A binder for this site had to cover a largely nonpolar, helical surface, where small alanines lie among leucines and aromatic rings, while also accommodating the charged and polar groups around it. Burying such a surface can drive association, provided that the shapes match and polar atoms are not left without partners. The target was a STAS domain-containing protein from Orbaceae, possibly one domain of a longer chain, and the binder was a nanobody.

Target sequence: MSQSVQWQKQQQTLVLSGVLDRNTLNTIWQETDIAQNMQSIDVSALTRVDSAGLALLAYYCTHHDIALRGVSSQLSTLIELYNLSTVIKVQ

Starting nanobody: QVQLQESGGGLVQAGGSLRLSCAASGNERRLAIMGWYRQAPGKEREFVAAILKAGITLYADSVKGRFTISRDNAKNTVYLQMNSLKPEDTAVYYCASILGNYWGQGTQVTVSS

A model of the two together, with the target as the first chain:
Amino acid sequence: MSQSVQWQKQQQTLVLSGVLDRNTLNTIWQETDIAQNMQSIDVSALTRVDSAGLALLAYYCTHHDIALRGVSSQLSTLIELYNLSTVIKVQ
Amino acid sequence: QVQLQESGGGLVQAGGSLRLSCAASGNERRLAIMGWYRQAPGKEREFVAAILKAGITLYADSVKGRFTISRDNAKNTVYLQMNSLKPEDTAVYYCASILGNYWGQGTQVTVSS
């Protein structure tokens, strides 16, 4: 029932862990400067991403020119399903 | 601090079309990702579509190919063009500021067979 997402900056990588969905994403979004000076977002520790979470990732990737790292096969499938493979850079 | 007003709902026959509008006001950051959810009686709200200010769109599988989301950034208005409507699309449709967790009051869409 209770769901959460955590974040941590490691040099120029924003590391996300936990659940990134409609109910948790505001924790990330409220940090207005979270993506400043970041080159990548590591998503390897995310256990679930829904459409709202994916939209947030797409926003950071396109607005801040950030690449995703640690993309699971399930998340890769969602990116393709939503036709985002050309706008989301994966490392 | 976000105001969302939906319009365009109504009664339509299966196979028909409707266009929903959502007039939004609020700061640019809270309106960065706009979208639509819907809720049928006795069910939880479900995601329908989202659009970023850059025009990037996301759709639920159940509406892909039939619904088109768009936005007019000058008017702060989001549209949902719903084609090939099915009775299963009957629901209250809510405009949402996805990142700000704000909701409109909803507009009823009823698709008759």
């Amino acid at each position: 029932m209770s769901q959460s997402v955590q974040w941590q900056k490691q040099q120029q990588t924003l590391v996300l862990s936990g659940v990134l969905d409609r109910n948790t994403l505001n924790t990330i979004w409220q940090e207005t400067d979270i993506a400043q000076n970041m080159q990548s977002i590591d998503v390897s520790a995310l256990t679930r991403v829904d459409s709202a979470g994916l939209a947030l990732l797409a926003y950071y990737c396109t607005h801040h020119d950030i690449a995703l790292r640690g993309v699971s096969s399930q998340l890769s499938t969602l990116i393709e399903l939503y036709n985002l493979s050309t706008v989301i850079k994966v490392q | 601090q976000v105001q969302l007003q939906e319009s365009g709902g109504g009664l339509v026959q299966a196979g028909g079309s409707l266009r929903l509008s959502c007039a939004a006001s609020g700061n640019e950051r809270r309106l960065a990702i706009m979208g639509w959810y819907r809720q049928a009686p006795g069910k939880e709200r479900e995601f329908v579509a989202a659009i970023l200010k850059a025009g990037i769109t996301l759709y639920a599988d159940s509406v892909k190919g039939r619904f088109t989301i768009s936005r007019d950034n000058a008017k702060n208005t989001v549209y949902l063009q719903m084609n090939s409507l099915k009775p299963e699309d009957t629901a209250v449709y809510y405009c949402a500021s996805i990142l700000g967790n704000y909701w409109g009051q909803g507009t009823q869409v009823t698709v008759s067979s």

Every structure and binding outcome described here came from a computational prediction, and none was measured. Residues are numbered sequentially along each chain, without an antibody numbering scheme. Mutations were always in the nanobody, and each round was compared with the parent, the best design up to that point.

Round 1 tested Leu58Ser in CDR2, where the leucine lay against the target's Leu54, Ala55, Tyr82 and Leu84. Predicted affinity fell, and the starting design remained the parent. The variant could not be placed on the target with confidence. A short, polar serine probably left this hydrophobic patch uncovered.

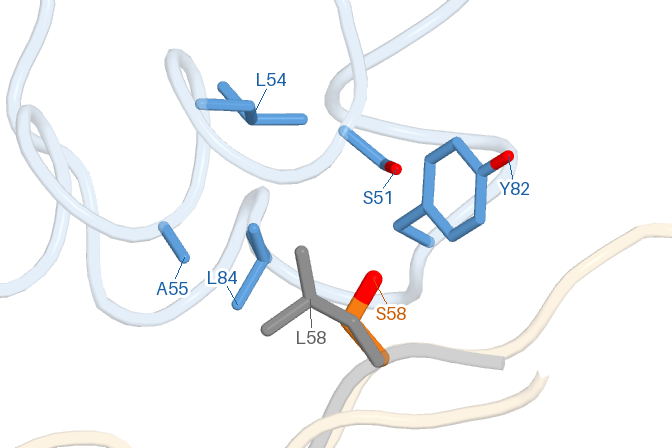
Leu58Ser beside target Leu54, Ala55, Tyr82 and Leu84, with the old side chain in gray, the new one in orange and target residues in blue. These views use one predicted model apiece and draw its polar contacts as dashes; the text follows the consensus of the predictions, so the two can differ.

Round 2 combined Ile33Val/Leu99Glu. Ile33, in CDR1, rested on target Ala55, and Leu99, in CDR3, met target Leu25, Trp29 and Leu56. The pair was disfavored by the calculation and dropped. No reliable complex emerged. Putting a carboxylate among nonpolar groups could have been costly, as could shortening the isoleucine, but the two effects were not separated.

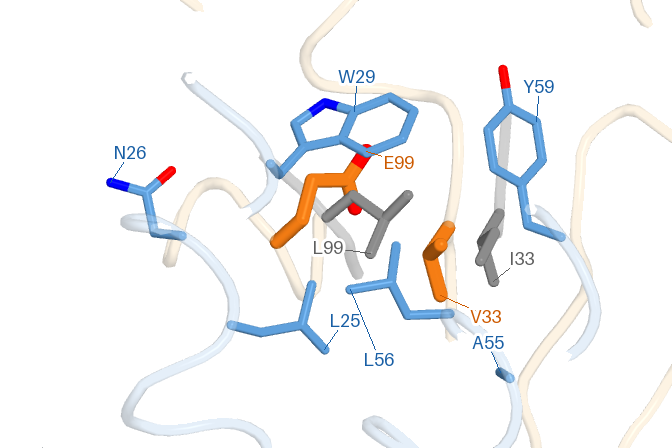
Ile33Val/Leu99Glu with target Leu25, Trp29, Ala55 and Leu56.

In round 3, Ile33Gln/Leu99His replaced the same residues, which faced target Ala55 and the cluster around target Trp29. This variant ranked lower than the parent, and its binding mode was uncertain. Both new side chains carry polar atoms that may have found nothing to pair with on these surfaces.

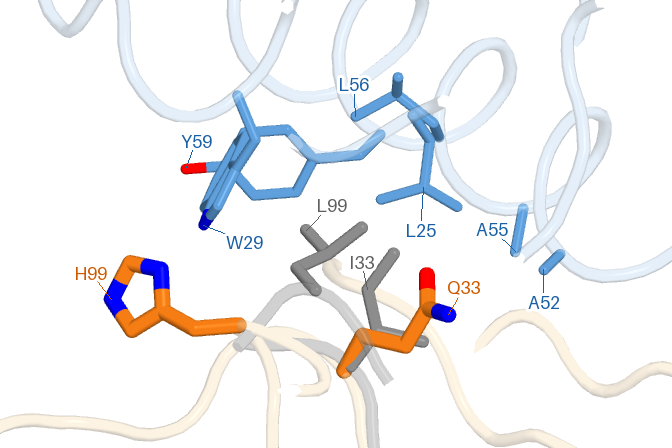
Ile33Gln/Leu99His, laid onto the parent's pose, near target Leu25, Trp29, Ala55 and Leu56.

Round 4 introduced Ala54Ser/Asn101Asp. The nanobody's Ala54, in CDR2, had no stable contact with the target, while Asn101, in CDR3, hydrogen-bonded to target Arg22. Predicted affinity rose sharply, and the double mutant became the parent. Neither new residue held a consistent contact in this model, so the contacts did not explain the gain. A negative charge near the arginine was a plausible contributor, although neither mutation was tested alone.

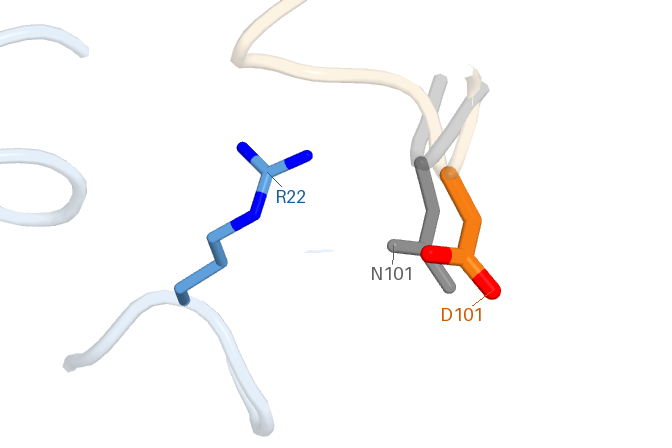
Asn101Asp shown with target Arg22.

Round 5 made the CDR2 mutation Tyr59Met, at a nanobody tyrosine that only grazed target Tyr82. It outperformed the parent in silico and was carried forward with Ser54 and Asp101. The methionine made equally marginal contact with that ring, leaving no evident reason for the improvement. In the model of this new parent, Asp101 formed a salt bridge with target Arg22, and the backbone of Leu99 hydrogen-bonded to target Trp29.

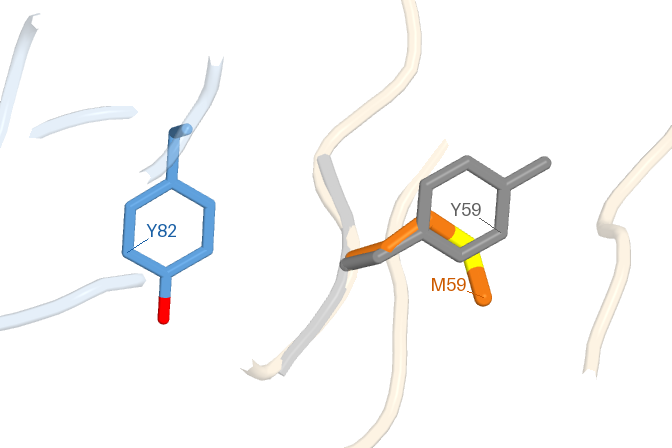
The nanobody's Tyr59Met next to target Tyr82.

Round 6 paired Ile33Tyr/Leu52Ala, changing the isoleucine over target Ala55 and a CDR2 leucine that leaned on target Tyr59. The variant ranked far lower and was discarded. The model found no dependable arrangement for it. Tyrosine may have been too bulky for the space above the alanine, and trimming Leu52 may have uncovered the target's ring; either could have been responsible.

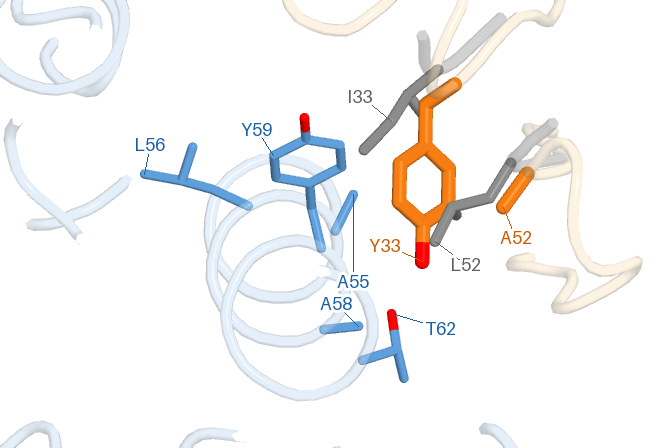
Ile33Tyr/Leu52Ala with target Ala55, Ala58 and Tyr59.

Round 7 altered CDR3 with Ile98Tyr/Tyr102Asn. Ile98 touched target Ala52 and made a backbone hydrogen bond to target Arg22, which Tyr102 brushed only lightly. The calculation strongly disfavored the combination. Tyr98 still reached the alanine, but the backbone bond was gone and Asn102 had no lasting contact. One or both mutations may have shifted the loop relative to the arginine.

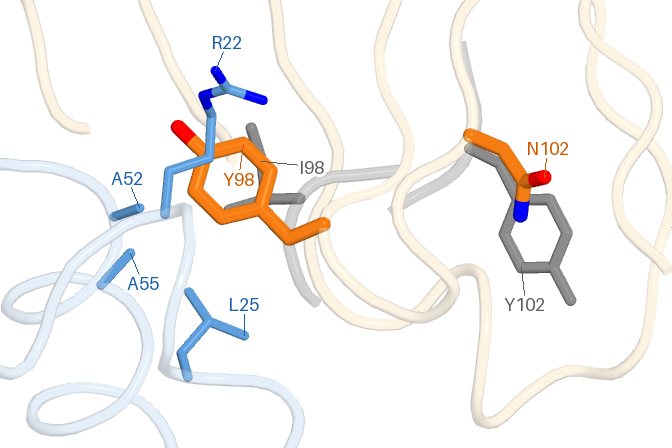
Ile98Tyr/Tyr102Asn near target Arg22, Leu25 and Ala52.

Round 8 tested Asp101Phe, replacing the salt-bridge partner of target Arg22. Predicted affinity fell steeply, so the aspartate stayed. The phenyl ring settled against target Leu25 and Asn26, while both the salt bridge and the Ile98 backbone bond to the arginine disappeared. The added packing apparently could not repay those polar interactions. As a single mutation, this gave direct support for the value of Asp101 in the model.

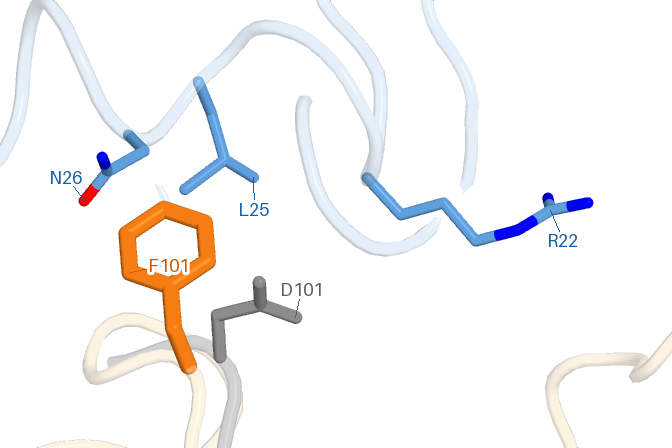
Asp101Phe with target Arg22, Leu25 and Asn26.

Arg29Tyr/Leu58Val followed in round 9. The nanobody's Arg29, in CDR1, hydrogen-bonded to the backbone of target Trp29 and lay against that residue and target Thr32; Leu58 covered the patch around target Tyr82. The variant underperformed by a wide margin in silico and had no well-defined docking position. Tyrosine probably could not reproduce the arginine's hydrogen bond, and valine has less reach than leucine, but their shares of the loss were unknown.

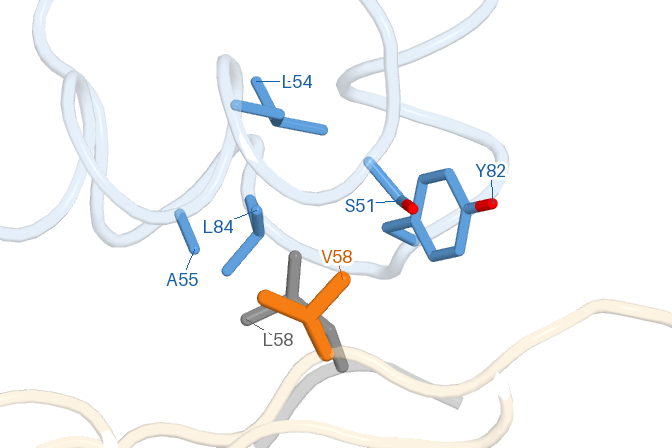
Leu58Val beside target Leu54, Ala55, Tyr82 and Leu84.

Round 10 placed two aromatic residues in CDR3 through Leu99Phe/Asp101Trp. Leu99 had contacted target Trp29 and Leu56, with a backbone bond to the former, and Asp101 had paired with target Arg22. The design ranked far below the parent. Phe99 now met target Leu25, Ala52 and Ala55 and bonded through its backbone to Arg22, while Trp101 lay on target Asn26, Trp29 and Gln30. Ile98 gained contact with target Trp29, but Ile33, Leu58 and the framework's Asp61 lost target Ala55, Leu54 and Leu81, respectively. The rings seemed to have displaced the nanobody, buying local contacts at the expense of the salt bridge and the wider fit.

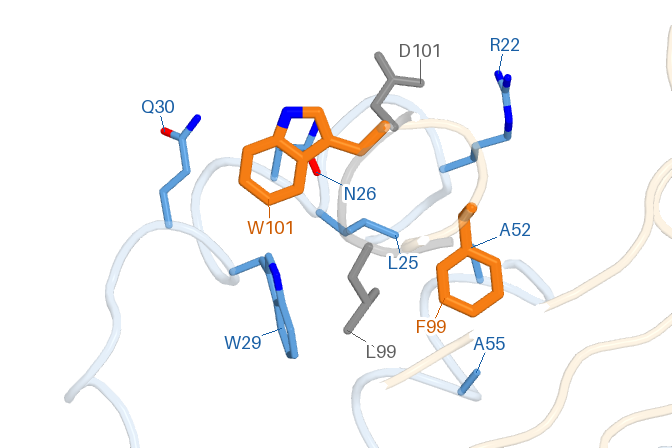
Leu99Phe/Asp101Trp, with the parent laid onto the new pose, among target Arg22, Leu25, Asn26, Trp29 and Gln30.

Round 11 changed only the residue resting on target Ala55, with Ile33Thr. Predicted affinity declined, and the isoleucine was retained. Threonine made only glancing contact with target Ala55 and Tyr59. Leu99 picked up that tyrosine, but Ile98 lost its backbone bond to target Arg22. Threonine branches at the same carbon as isoleucine, yet it is shorter and more polar, and it probably filled the space less well.

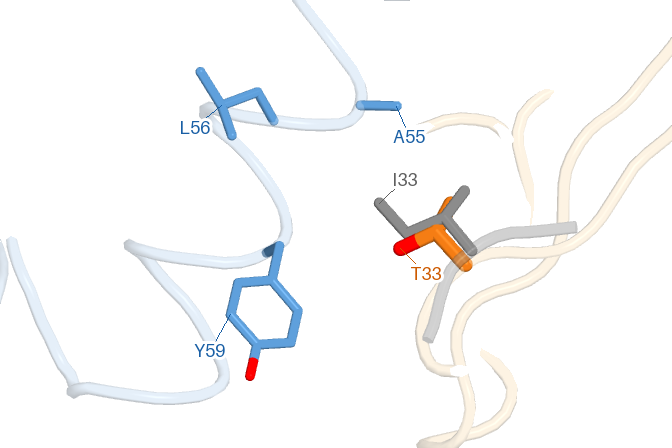
Ile33Thr with target Ala55, Leu56 and Tyr59.

In round 12, Leu58Arg put a long, charged side chain where leucine had met target Leu54, Ala55, Tyr82 and Leu84. It was heavily disfavored by the calculation, which produced no trustworthy complex. Together with the serine result, this suggested that the patch needed nonpolar cover, since burying a guanidinium group there would mean stripping away its water.

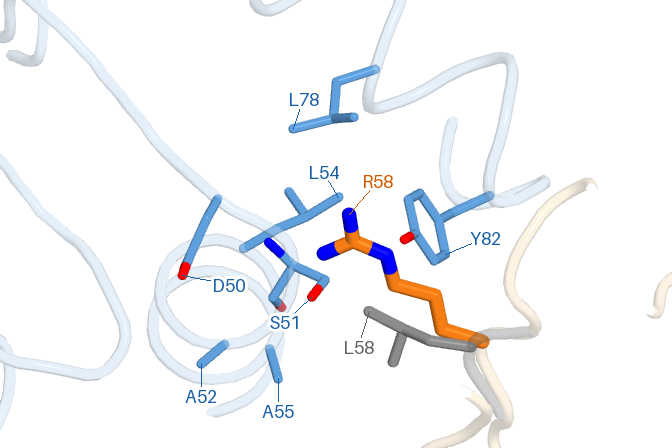
Leu58Arg, laid onto the parent's pose, near target Leu54, Ala55 and Tyr82.

Round 13 tried Ser97Trp at a CDR3 serine that scarcely reached target Arg22. The variant ranked about level with the parent and was not adopted. Trp97 and the nanobody's Gly100 both gained backbone hydrogen bonds to the arginine. The position evidently had room for a large side chain, but additional modelled hydrogen bonds did not translate into a better ranking.

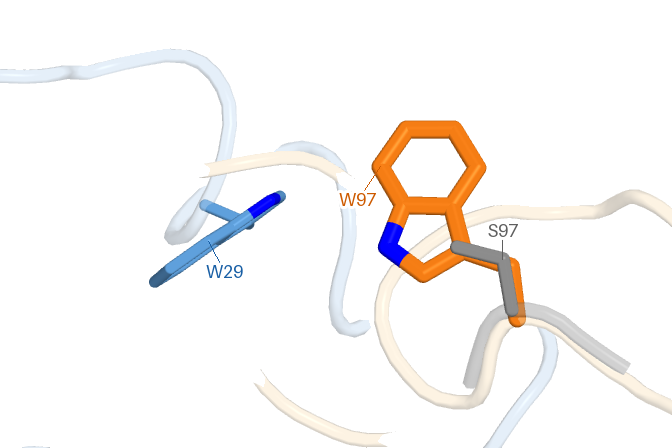
Ser97Trp shown with target Trp29.

Round 14 brought together Leu58Phe/Leu99Val, at the leucines facing the target's Tyr82 patch and its Trp29 and Leu56, respectively. This design underperformed in silico and was set aside. Phe58 preserved the leucine's contacts and added target Ala58. Val99 still touched target Trp29 but lost the backbone bond to it and the contact with Leu56, while Gly100 gained a backbone bond to target Asn26. The shorter valine was a plausible cause, though phenylalanine was never assessed by itself.

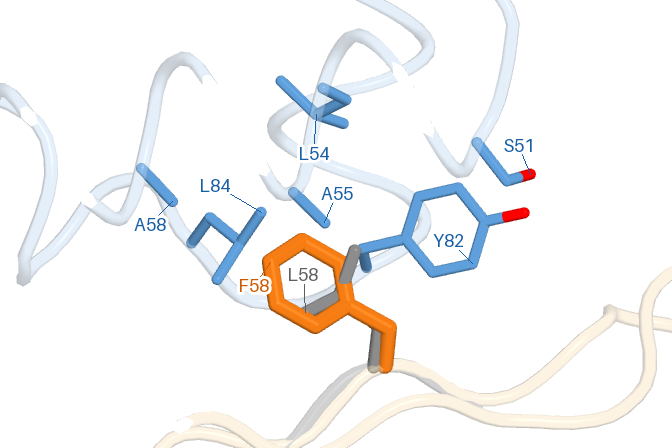
Leu58Phe with target Leu54, Ala55, Ala58, Tyr82 and Leu84.

Round 15 applied Ile33Arg/Ile98Phe to the isoleucines lying on target Ala55 and Ala52, the second of which also bonded through its backbone to target Arg22. Predicted affinity dropped substantially, and the orientation of the nanobody was left unresolved. Alanines let a partner approach the helix closely, so there may have been little room for either larger residue, or for a buried charge.

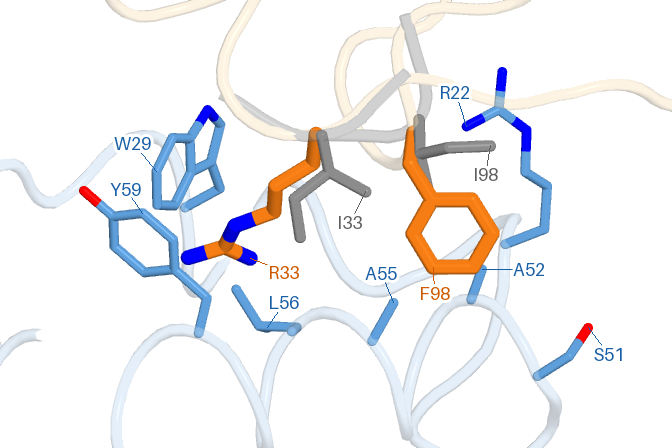
Ile33Arg/Ile98Phe, laid onto the parent's pose, near target Arg22, Ala52 and Ala55.

Round 16 exchanged the residue over target Ala55 for its isomer, with Ile33Leu. The mutant ranked much lower than the parent and yielded no convincing complex. Size and hydrophobicity were essentially unchanged, which pointed to shape. Isoleucine branches next to the backbone and leucine one carbon further out, a difference that may have disturbed either the fit against the helix or the nanobody's own loop packing.

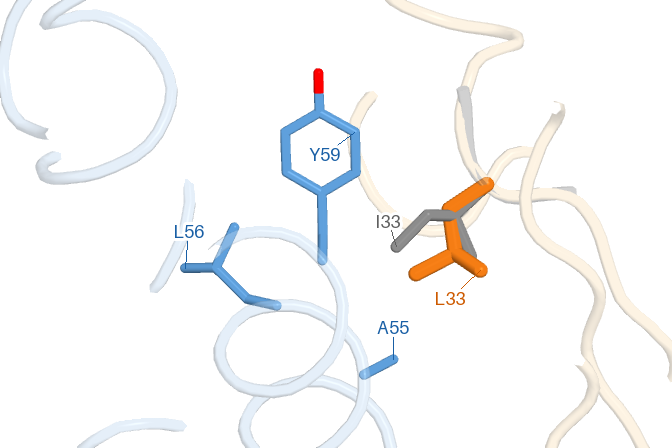
Ile33Leu with target Ala55, Leu56 and Tyr59.

Round 17 substituted amides for two charged residues with Arg29Gln/Asp101Asn. Arg29 had engaged target Trp29 and Thr32, and Asp101 had been paired with target Arg22. The result was a large fall in predicted affinity, with no credible binding geometry. Asparagine, the starting residue at 101, cannot form a salt bridge, and glutamine may have been too short to reach the target's backbone. The loss could not be assigned to either alone.

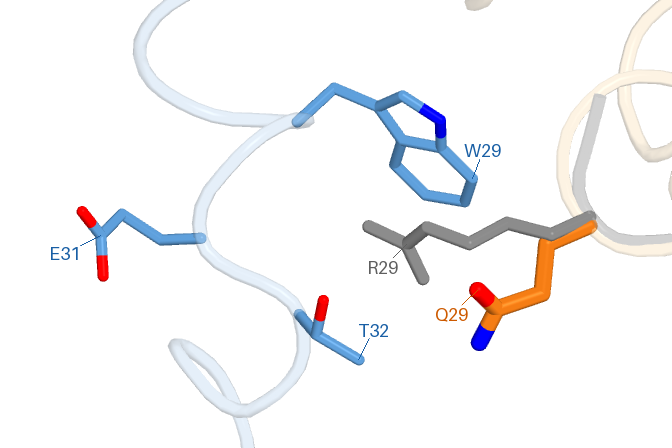
The nanobody's Arg29Gln beside target Trp29, Glu31 and Thr32.

Round 18 tested Arg29His/Leu58Val, changing the arginine bonded to the backbone of target Trp29 and the leucine over target Leu54, Ala55, Tyr82 and Leu84. The calculation placed it far behind the parent and could not settle on a complex. Histidine lacks arginine's length, and valine may have underfilled the patch. Because round 9 also contained Leu58Val, that mutation could have accounted for both results.

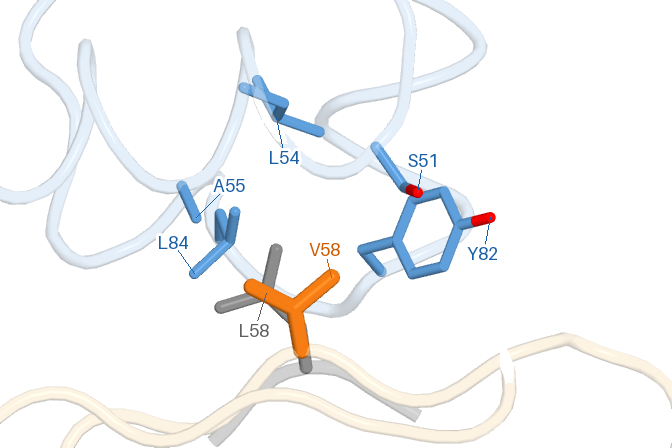
Leu58Val among target Ser51, Leu54, Ala55, Tyr82 and Leu84.

The best design overall was the one from round 5, carrying Ala54Ser/Tyr59Met/Asn101Asp. It ranked far above the starting nanobody, and its interface was predicted with confidence.

Final nanobody: QVQLQESGGGLVQAGGSLRLSCAASGNERRLAIMGWYRQAPGKEREFVAAILKSGITLMADSVKGRFTISRDNAKNTVYLQMNSLKPEDTAVYYCASILGDYWGQGTQVTVSS

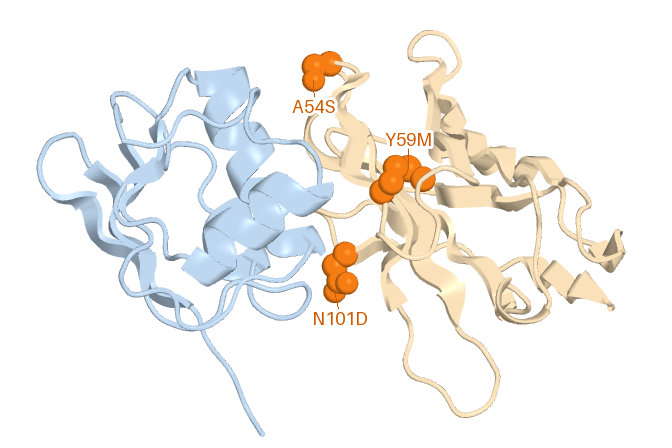
The whole final complex, with the target in pale blue, the nanobody in pale orange and the Ala54Ser/Tyr59Met/Asn101Asp side chains as orange spheres.

For this target, the predictions favored closely fitted aliphatic side chains in the nonpolar center, with polar interactions at its edge. The preferred binder had isoleucine at 33 over target Ala55, leucine at 58 on the Leu54, Tyr82 and Leu84 patch, and aspartate at 101 opposite target Arg22. Single mutations supported each of these choices. Evidence for Ile98 on target Ala52, Leu99 on target Trp29 and Leu56, Leu52 on target Tyr59, and Arg29 at the target's backbone came only from paired mutations and was less certain. Ser54 and Met59 belonged to the favored design without a clear structural role.

Other modelled contacts were never varied: the nanobody's Ala32 on target Trp29 and Tyr59, Ile56 on target Thr62 and Val87, Phe47 on target Ser51 and Tyr82, Tyr37 and Trp103 on target Arg22, and Asp61 and Lys64 at target Leu81. The calculations argued against polar or charged residues in the center, against even a subtle change of shape at 33, and against trading the salt bridge at 101 for aromatic packing.